# Nanobody substitutions at the interface with toxin CcdB

The target is toxin CcdB from Sphingomonadales: MAQFDVFRLDADTMVVDVQSDFHEGLRSRLTVPVQEVDVAGHRAKTRLNPIVVMNGQNFVVMTEWAASVPDGLLRQPVGSLADHRDVIIGAFDMLLTGF

The starting nanobody, numbered sequentially along its chain: QVQLVESGGGLVQAGGSLRLACIASGRTSSIKLMAWFRQAPGKEREFVAAIILPIGVKYYGESVKGRFTISRDNAKNTVYLQMNRLKPEDTAVYFCAAQVGLFLSIADPEEYDFWGQGTQVTVSS

Structure prediction before any mutation:
């Protein structure tokens, strides 16, 4: 598994692994839920909750709901948000510092 | 300052179903995450399922995925565990637990701030 891999945990739950690969020896990964945004765009993009694209679909990154999950729950990634690294890191900067 | 009370445990035959409930009281607005753990005699507590209450995001342990469903009723401060296709290895005391912190840890029991008394589930072969 690699940083920014996306996993489907069940029918309604997708998470992105935001933990640096430098820390791959830990028993857990820091993950953030991502939720599909409909085409109507009823949720405005913010720096804390950015909208990212994976496989042609829009997702909102629910940064403040980050959670540590055991490695064993993260199997067979369904995609990657590595192309959105700076936006996702910026969301954590906003969460932690307000900038 | 949060109290958790489990109910719904009992004896059931293999292949059967059971529904547990966990009712939270006290300062419940601070609860971010509620979970079920279980402990069989002589074993460590095992993560079963969790739900982030405000957004409904759910997590399952590998041994129960596809058989158990966690759900919530925020108006009643209640979380449910629907257990289907029960097996004798599901026999355990089931505990409800809650986290109130900003940063969540899904499956580590040491990170849960409040615990219920537990309810026994026994699955006969």
């Amino acid at each position: 598994m690699a940083q920014f891999d996306v996993f489907r945990l069940d029918a309604d739950t997708m998470v992105v692994d935001v933990q640096s690969d430098f820390h791959e020896g830990l028993r857990s990964r820091l993950t953030v839920p991502v939720q599909e945004v409909d085409v109507a765009g009823h949720r405005a993009k913010t720096r804390l909750n950015p909208i990212v694209v994976m496989n042609g679909q829009n997702f909102v990154v629910m940064t403040e709901w980050a959670a540590s999950v055991p490695d064993g729950l993260l199997r067979q990634p369904v995609g990657s948000l590595a192309d959105h690294r700076d936006v996702i890191i910026g969301a954590f900067d906003m969460l932690l510092t307000g900038f | 300052q949060v109290q958790l009370v489990e109910s719904g445990g009992g004896l059931v035959q293999a292949g059967g179903s059971l529904r547990l409930a966990c009712i939270a009281s006290g300062r419940t607005s601070s609860i971010k995450l509620m979970a079920w753990f279980r402990q069989a005699p002589g074993k460590e507590r095992e993560f079963v399922a969790a739900i982030i209450l405000p957004i409904g995001v759910k997590y399952y342990g590998e041994s129960v995925k596809g058989r158990f469903t966690i759900s919530r009723d925020n108006a009643k401060n209640t979380v449910y565990l629907q257990m289907n296709r029960l097996k004798p290895e599901d026999t355990a005391v089931y505990f409800c637990a809650a986290q109130v912190g900003l940063f969540l840890s899904i499956a580590d029991p040491e990170e849960y701030d409040f615990w219920g008394q537990g309810t026994q589930v026994t699955v006969s072969s």

All structures and binding effects here are computed estimates, untested by experiment.

## CDR2 and the target's strands

The first candidate is Ile52Gly/Tyr59Pro, both in the nanobody's CDR2. Ile52 rests against target Trp65, and Tyr59 lies on target Leu9 and Val69. Predicted affinity falls sharply relative to the starting design, and no reliable binding pose emerges. Glycine removes a hydrophobic side chain, while proline removes an aromatic ring and constrains the backbone, so either could be responsible.

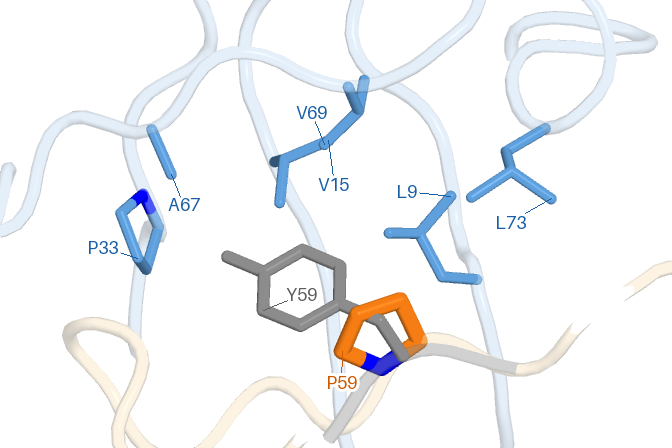
Tyr59Pro overlaid on the earlier pose near target Leu9 and Val69, with the old side chain gray, the new one orange and target residues blue. Each close-up shows one of several predicted models, with close polar atoms joined by dashes; the description keeps to bonds found in a majority of the models.

Lys58Ser/Ser105Glu changes a CDR2 lysine whose backbone hydrogen-bonds to target Thr13 and a CDR3 serine that only grazes target Ser68. The pair is predicted to be very harmful, leaving the nanobody's placement uncertain. Serine could make the same backbone bond, so the trouble may be charge: a positive group goes and a negative one arrives on a binder facing target Asp10 and Asp12.

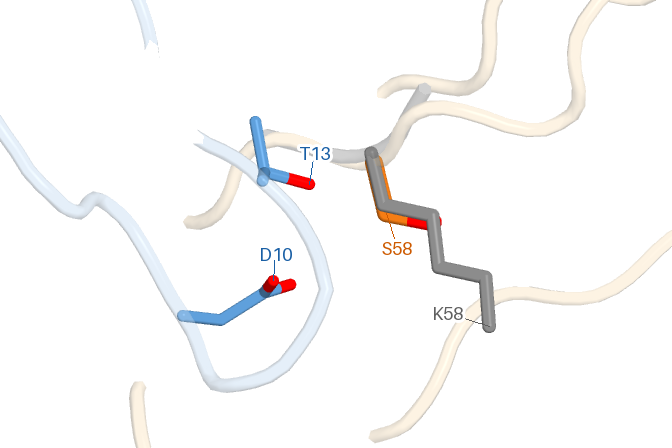
Lys58Ser overlaid on the earlier pose, beside target Asp10 and Thr13.

Val57Ala/Tyr59Phe trims the valine that touches target Pro33 and takes the hydroxyl off the ring over target Leu9 and Val69. Computed binding goes down. Ala57 now meets target Leu9 and Thr13, while Phe59 sits against target Leu73. Both have changed partners, which suggests that CDR2 has slid into a less favorable position.

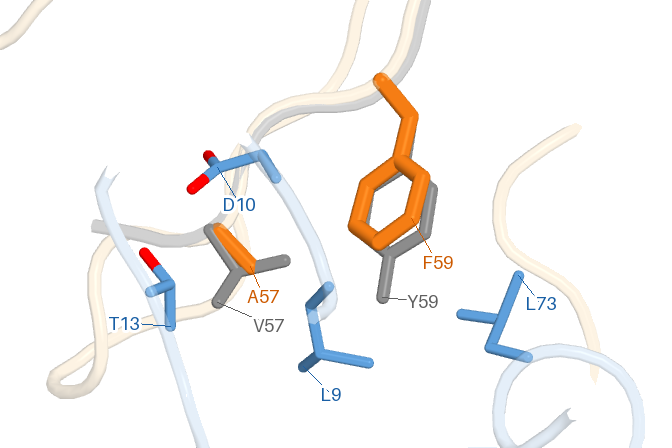
Val57Ala/Tyr59Phe near target Leu9, Thr13 and Leu73, with the old binder overlaid on the new pose.

Next comes Tyr59Glu/Phe103Ile, replacing that same tyrosine and a CDR3 phenylalanine with no steady target contact. This candidate is predicted to bind far worse, and its pose is unresolved. The glutamate is a plausible cause, since burying a carboxylate against target Leu9 and Val69 would strip away its water with little in return.

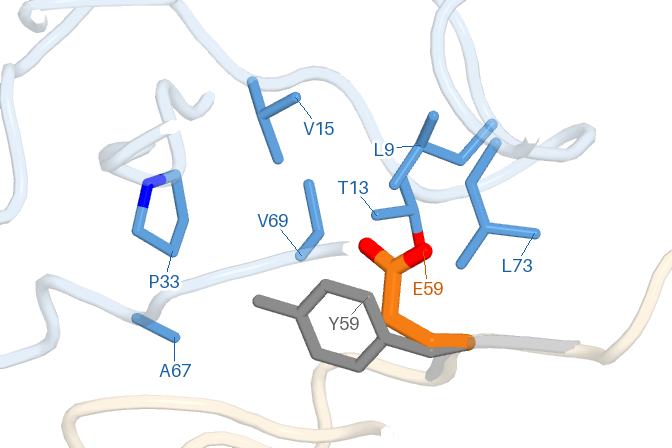
Tyr59Glu overlaid on the earlier pose, among target Leu9, Val15 and Val69.

## CDR3 and the strand around target Ser68

Phe103Met/Leu104Ile alters Phe103 again, along with Leu104, which contacts target Ala67 and forms a backbone-to-backbone hydrogen bond with target Ser68. Predicted affinity falls. Met103 finds no lasting partner, and Ile104 keeps both interactions while also reaching target Trp65. The contacts do not explain the loss, though isoleucine's branching close to the backbone might strain the loop.

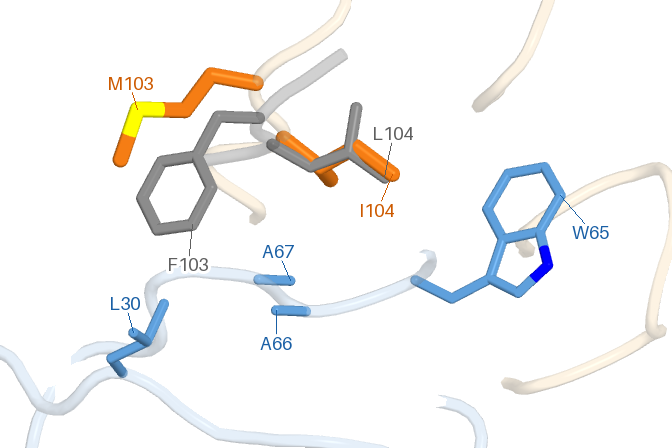
Phe103Met/Leu104Ile beside target Trp65, Ala66 and Ala67.

In Phe103Ser/Ala107Gly, the uncommitted phenylalanine becomes small and polar, and Ala107 loses the methyl group that touches target Pro70. Computed binding goes down steeply, with no dependable pose. Glycine would give up that contact and loosen CDR3, and the phenylalanine may help shape the loop even without gripping the target.

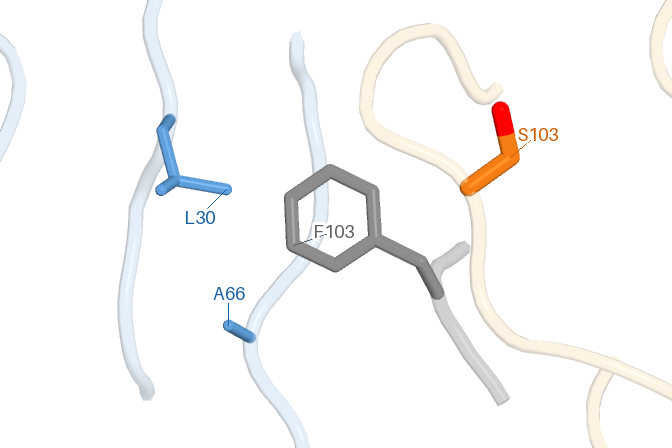
Phe103Ser overlaid on the earlier pose, near target Leu30 and Ala66.

Ile52Tyr/Ile106Phe puts aromatic rings in place of two isoleucines. Ile52 contacts target Trp65, while Ile106 lies against target Ala67 and Val69 and pairs its backbone with target Ser68. The combination is predicted to be strongly harmful, and the model cannot settle on a complex. Larger rings may hold the binder too far off for the backbones to pair.

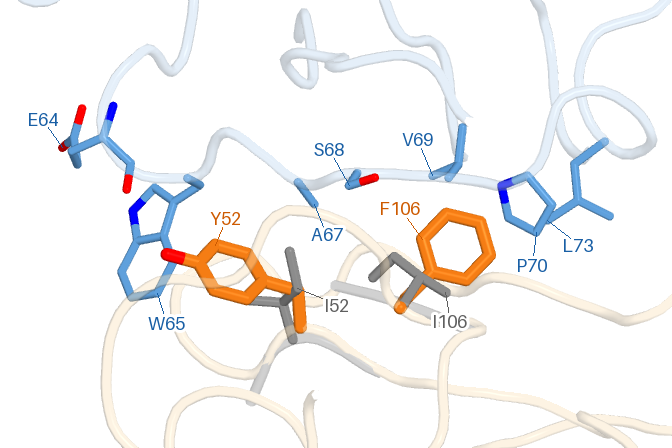
Ile52Tyr/Ile106Phe overlaid on the earlier pose, near target Trp65, Ala67, Ser68 and Val69.

Val57Ala/Leu104Pro shortens the valine on target Pro33 and replaces the leucine at target Ala67 and Ser68. Predicted affinity rises, and this becomes the running best. Ala57 stays on target Pro33, and Pro104 keeps both of the leucine's interactions. Proline has no amide hydrogen, so its bond to target Ser68 must use its carbonyl. The binder's Phe103 now reaches target Ala66 and Leu95. Proline may stiffen CDR3 and alanine may let CDR2 settle closer, but their contributions cannot be separated.

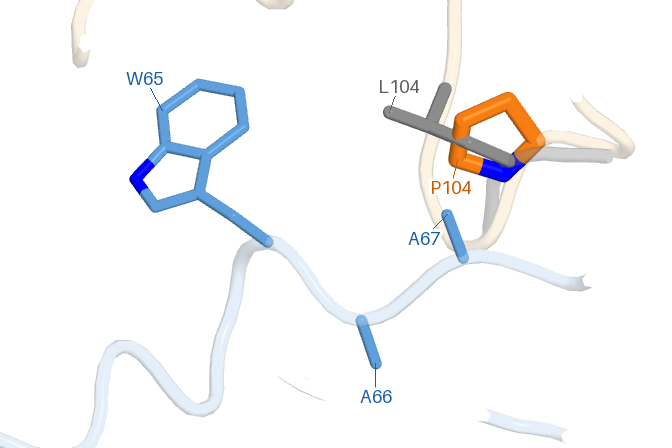
Leu104Pro beside target Trp65, Ala66 and Ala67.

## The Trp65 patch and the flanking loops

With Ala57 and Pro104 carried forward, the next candidate is Ile52Phe/Ile55Met. Ile52 still touches target Trp65. Ile55 now nestles among target Pro33, Met62 and Trp65, with a backbone hydrogen bond to target Gln35. The variant is predicted to bind much worse. Both new residues reach target Trp65, and Met55 retains target Pro33, but the Met62 contact and the Gln35 bond disappear. The binder's Ala57 also leaves target Pro33. The bulkier ring or the longer methionine probably displaces the loop, so hydrophobicity alone seems insufficient here.

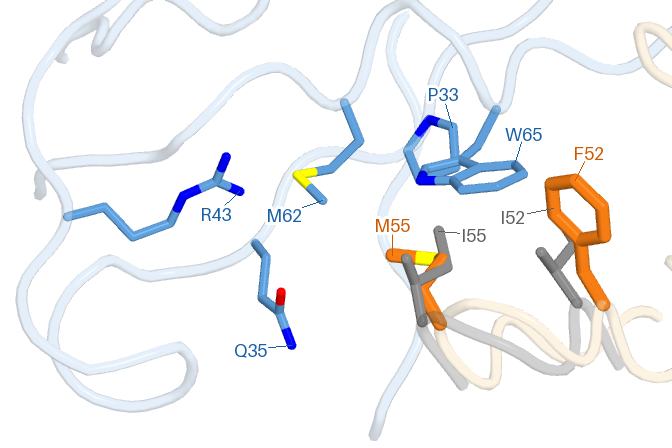
Ile52Phe/Ile55Met among target Pro33, Gln35, Met62 and Trp65.

Tyr59Asn/Pro104Met exchanges the ring on target Leu9 and Val69 for a small amide, and the proline at target Ala67 and Ser68 for a flexible chain. Predicted affinity falls a long way, and no convincing pose remains. Asparagine would cover the hydrophobic patch poorly, and methionine may leave CDR3 less ordered.

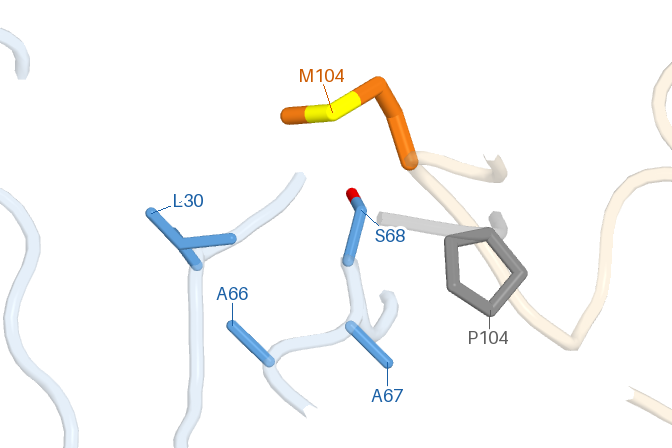
Pro104Met overlaid on the earlier pose, near target Ala66, Ala67 and Ser68.

Ile55Gln/Ala107Tyr affects the isoleucine among target Pro33, Met62 and Trp65 and the alanine against target Pro70. Computed binding goes down markedly, without a trustworthy pose to inspect. Glutamine brings a polar group into largely nonpolar surroundings, and tyrosine may not fit where a methyl group sits.

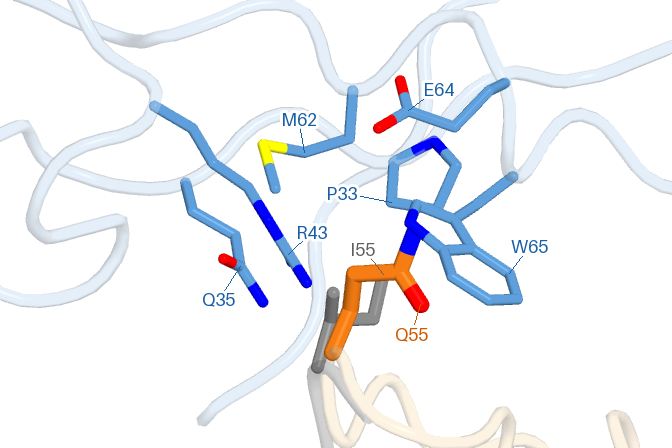
Ile55Gln overlaid on the earlier pose, among target Pro33, Gln35, Met62 and Trp65.

Lys58Leu/Pro104Leu restores the original leucine at target Ala67 and Ser68 and replaces Lys58. In the running best, that lysine forms a salt bridge with target Asp12 besides its backbone bond to target Thr13. The pair is predicted to be very harmful, and the binding mode becomes uncertain. Leu104 is compatible with the starting pose, so suspicion falls more on Leu58, which cannot pair with the aspartate.

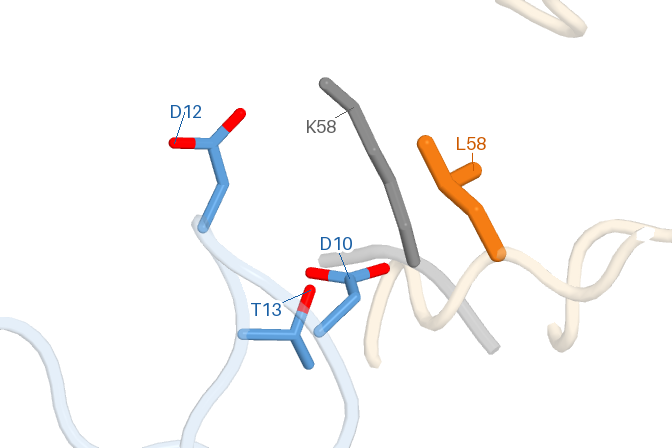
Lys58Leu beside target Asp10, Asp12 and Thr13.

Tyr59Phe/Leu102Lys removes the hydroxyl from the tyrosine on target Leu9 and Val69 and adds charge at a CDR3 position with no persistent target contact. Predicted affinity falls heavily, and no pose is well supported. Together with the shifted contacts in the earlier Phe59 candidate, this hints that the hydroxyl matters, although Lys102 could instead disturb the loop's own packing.

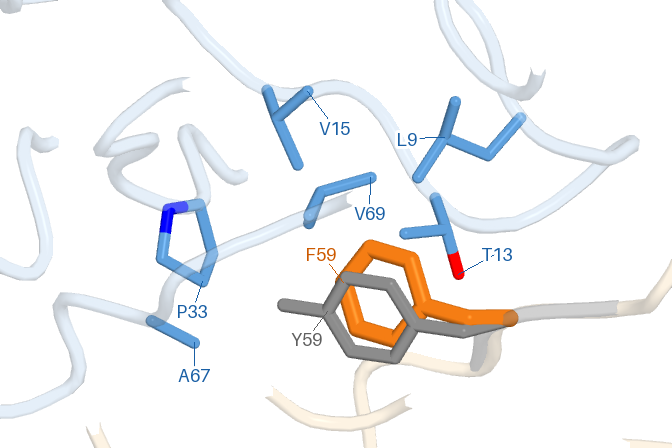
Tyr59Phe overlaid on the earlier pose, near target Leu9, Thr13 and Val69.

## All three CDRs, from target Trp65 to Leu9

Ile52Arg/Pro54Ile changes two CDR2 residues that both lean on target Trp65. Computed binding goes down drastically, and the nanobody has no clear docking position. Arginine can stack on tryptophan, but it may be too long and polar for this spot. Losing the proline could also relax the turn that presents these side chains.

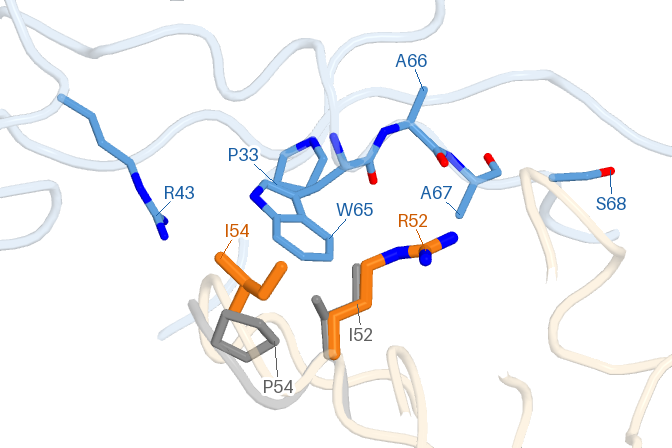
Ile52Arg/Pro54Ile overlaid on the earlier pose, near target Pro33, Trp65 and Ala67.

Tyr59Arg/Phe103Gly replaces the tyrosine on target Leu9 and Val69 and the phenylalanine that now touches target Ala66 and Leu95. The candidate is predicted to bind far worse, again without a reliable pose. A positive charge seems to suit the tyrosine's patch no better than a negative one, though glycine also removes packing and makes CDR3 more flexible.

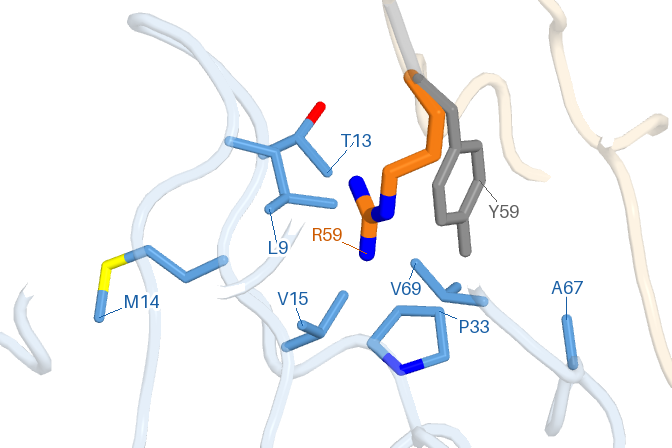
Tyr59Arg overlaid on the earlier pose, among target Leu9, Val15, Pro33 and Val69.

Lys32Arg/Pro104Leu changes the CDR1 lysine lying against target Trp65 and returns leucine to the position at target Ala67 and Ser68. Computed binding goes up, making this the running best. Arg32 keeps the tryptophan contact and adds a hydrogen bond to the backbone of target Glu64. Leu104 preserves the proline's interactions, while the binder's Phe103 lets go of target Ala66 and Leu95. Arginine's flat guanidinium group suits both an aromatic neighbor and a backbone carbonyl, so it is a likely contributor, though it is not tested alone. Leu104 is evidently acceptable here, which adds to the suspicion of Lys58Leu.

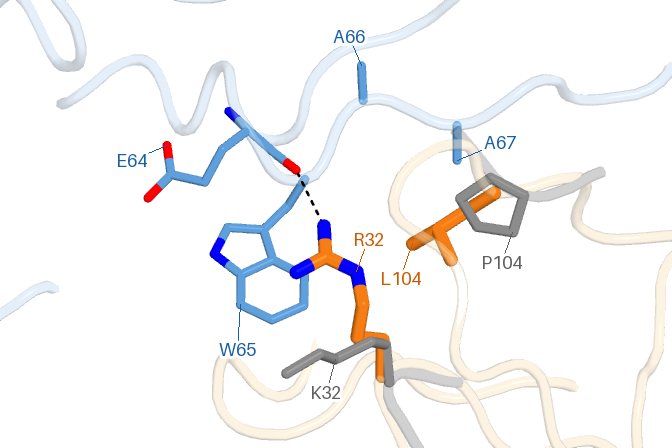
Lys32Arg/Pro104Leu near target Glu64, Trp65, Ala66 and Ala67.

On this background, Leu53Asn/Tyr59Asp replaces a CDR2 leucine with no steady target contact and the tyrosine on target Leu9 and Val69. Predicted affinity falls sharply, and the pose is no longer well defined. Aspartate is short and charged, probably a poor match for that nonpolar surface, and Asn53 may also alter the loop.

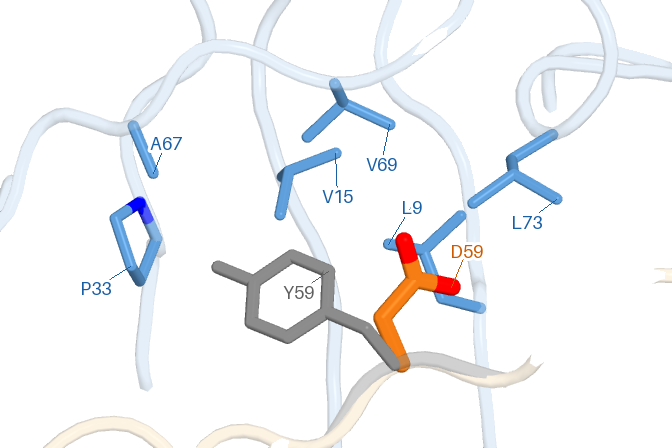
Tyr59Asp overlaid on the earlier pose, among target Leu9, Val15 and Val69.

## The whole interface

The best design overall comes from the Lys32Arg/Pro104Leu candidate: QVQLVESGGGLVQAGGSLRLACIASGRTSSIRLMAWFRQAPGKEREFVAAIILPIGAKYYGESVKGRFTISRDNAKNTVYLQMNRLKPEDTAVYFCAAQVGLFLSIADPEEYDFWGQGTQVTVSS

With Leu104 restored, it differs from the start only by Lys32Arg/Val57Ala. It is predicted to bind far better than the starting nanobody, and its interface is modeled with confidence.

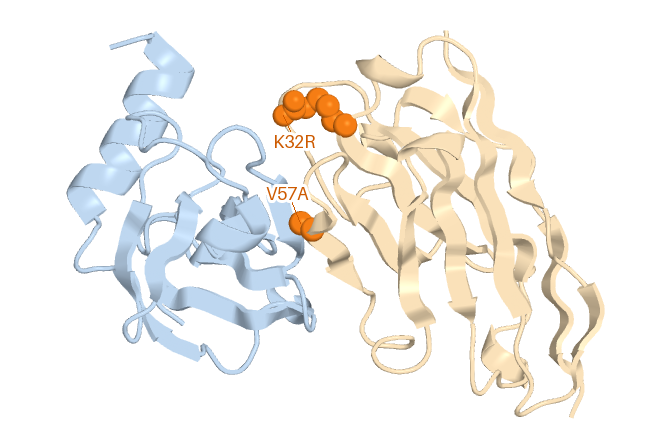
The final complex, with the target pale blue, the binder pale orange and the side chains changed by Lys32Arg/Val57Ala as orange spheres.

Because every candidate carries paired substitutions, the preferences at single positions are inferences. Around target Trp65, the predictions favor a compact hydrophobic cluster of binder Ile52, Pro54 and Ile55, with Arg32 alongside to reach the backbone of target Glu64. A small Ala57 is enough against target Pro33.

On the neighboring surface, they favor tyrosine at binder position 59, over target Leu9 and Val69. Every candidate replacing it is predicted to bind worse, even with phenylalanine. Binder Lys58 and framework Glu62 supply complementary charges for target Asp12 and Arg75 respectively, and framework Tyr60 rests against target Asp10.

In CDR3, the favored arrangement pairs the backbones of binder residues 104 and 106 with target Ser68. Leucine or proline at 104 and isoleucine at 106 cover target Ala67, and a small Ala107 meets target Pro70. Phenylalanine is the safest choice at 103, even when it makes no steady contact.

The predictions argue against aromatic bulk at binder positions 52, 106 and 107, charged or small polar residues at 59, loss of the positive charge at 58, and glycine in place of packing side chains.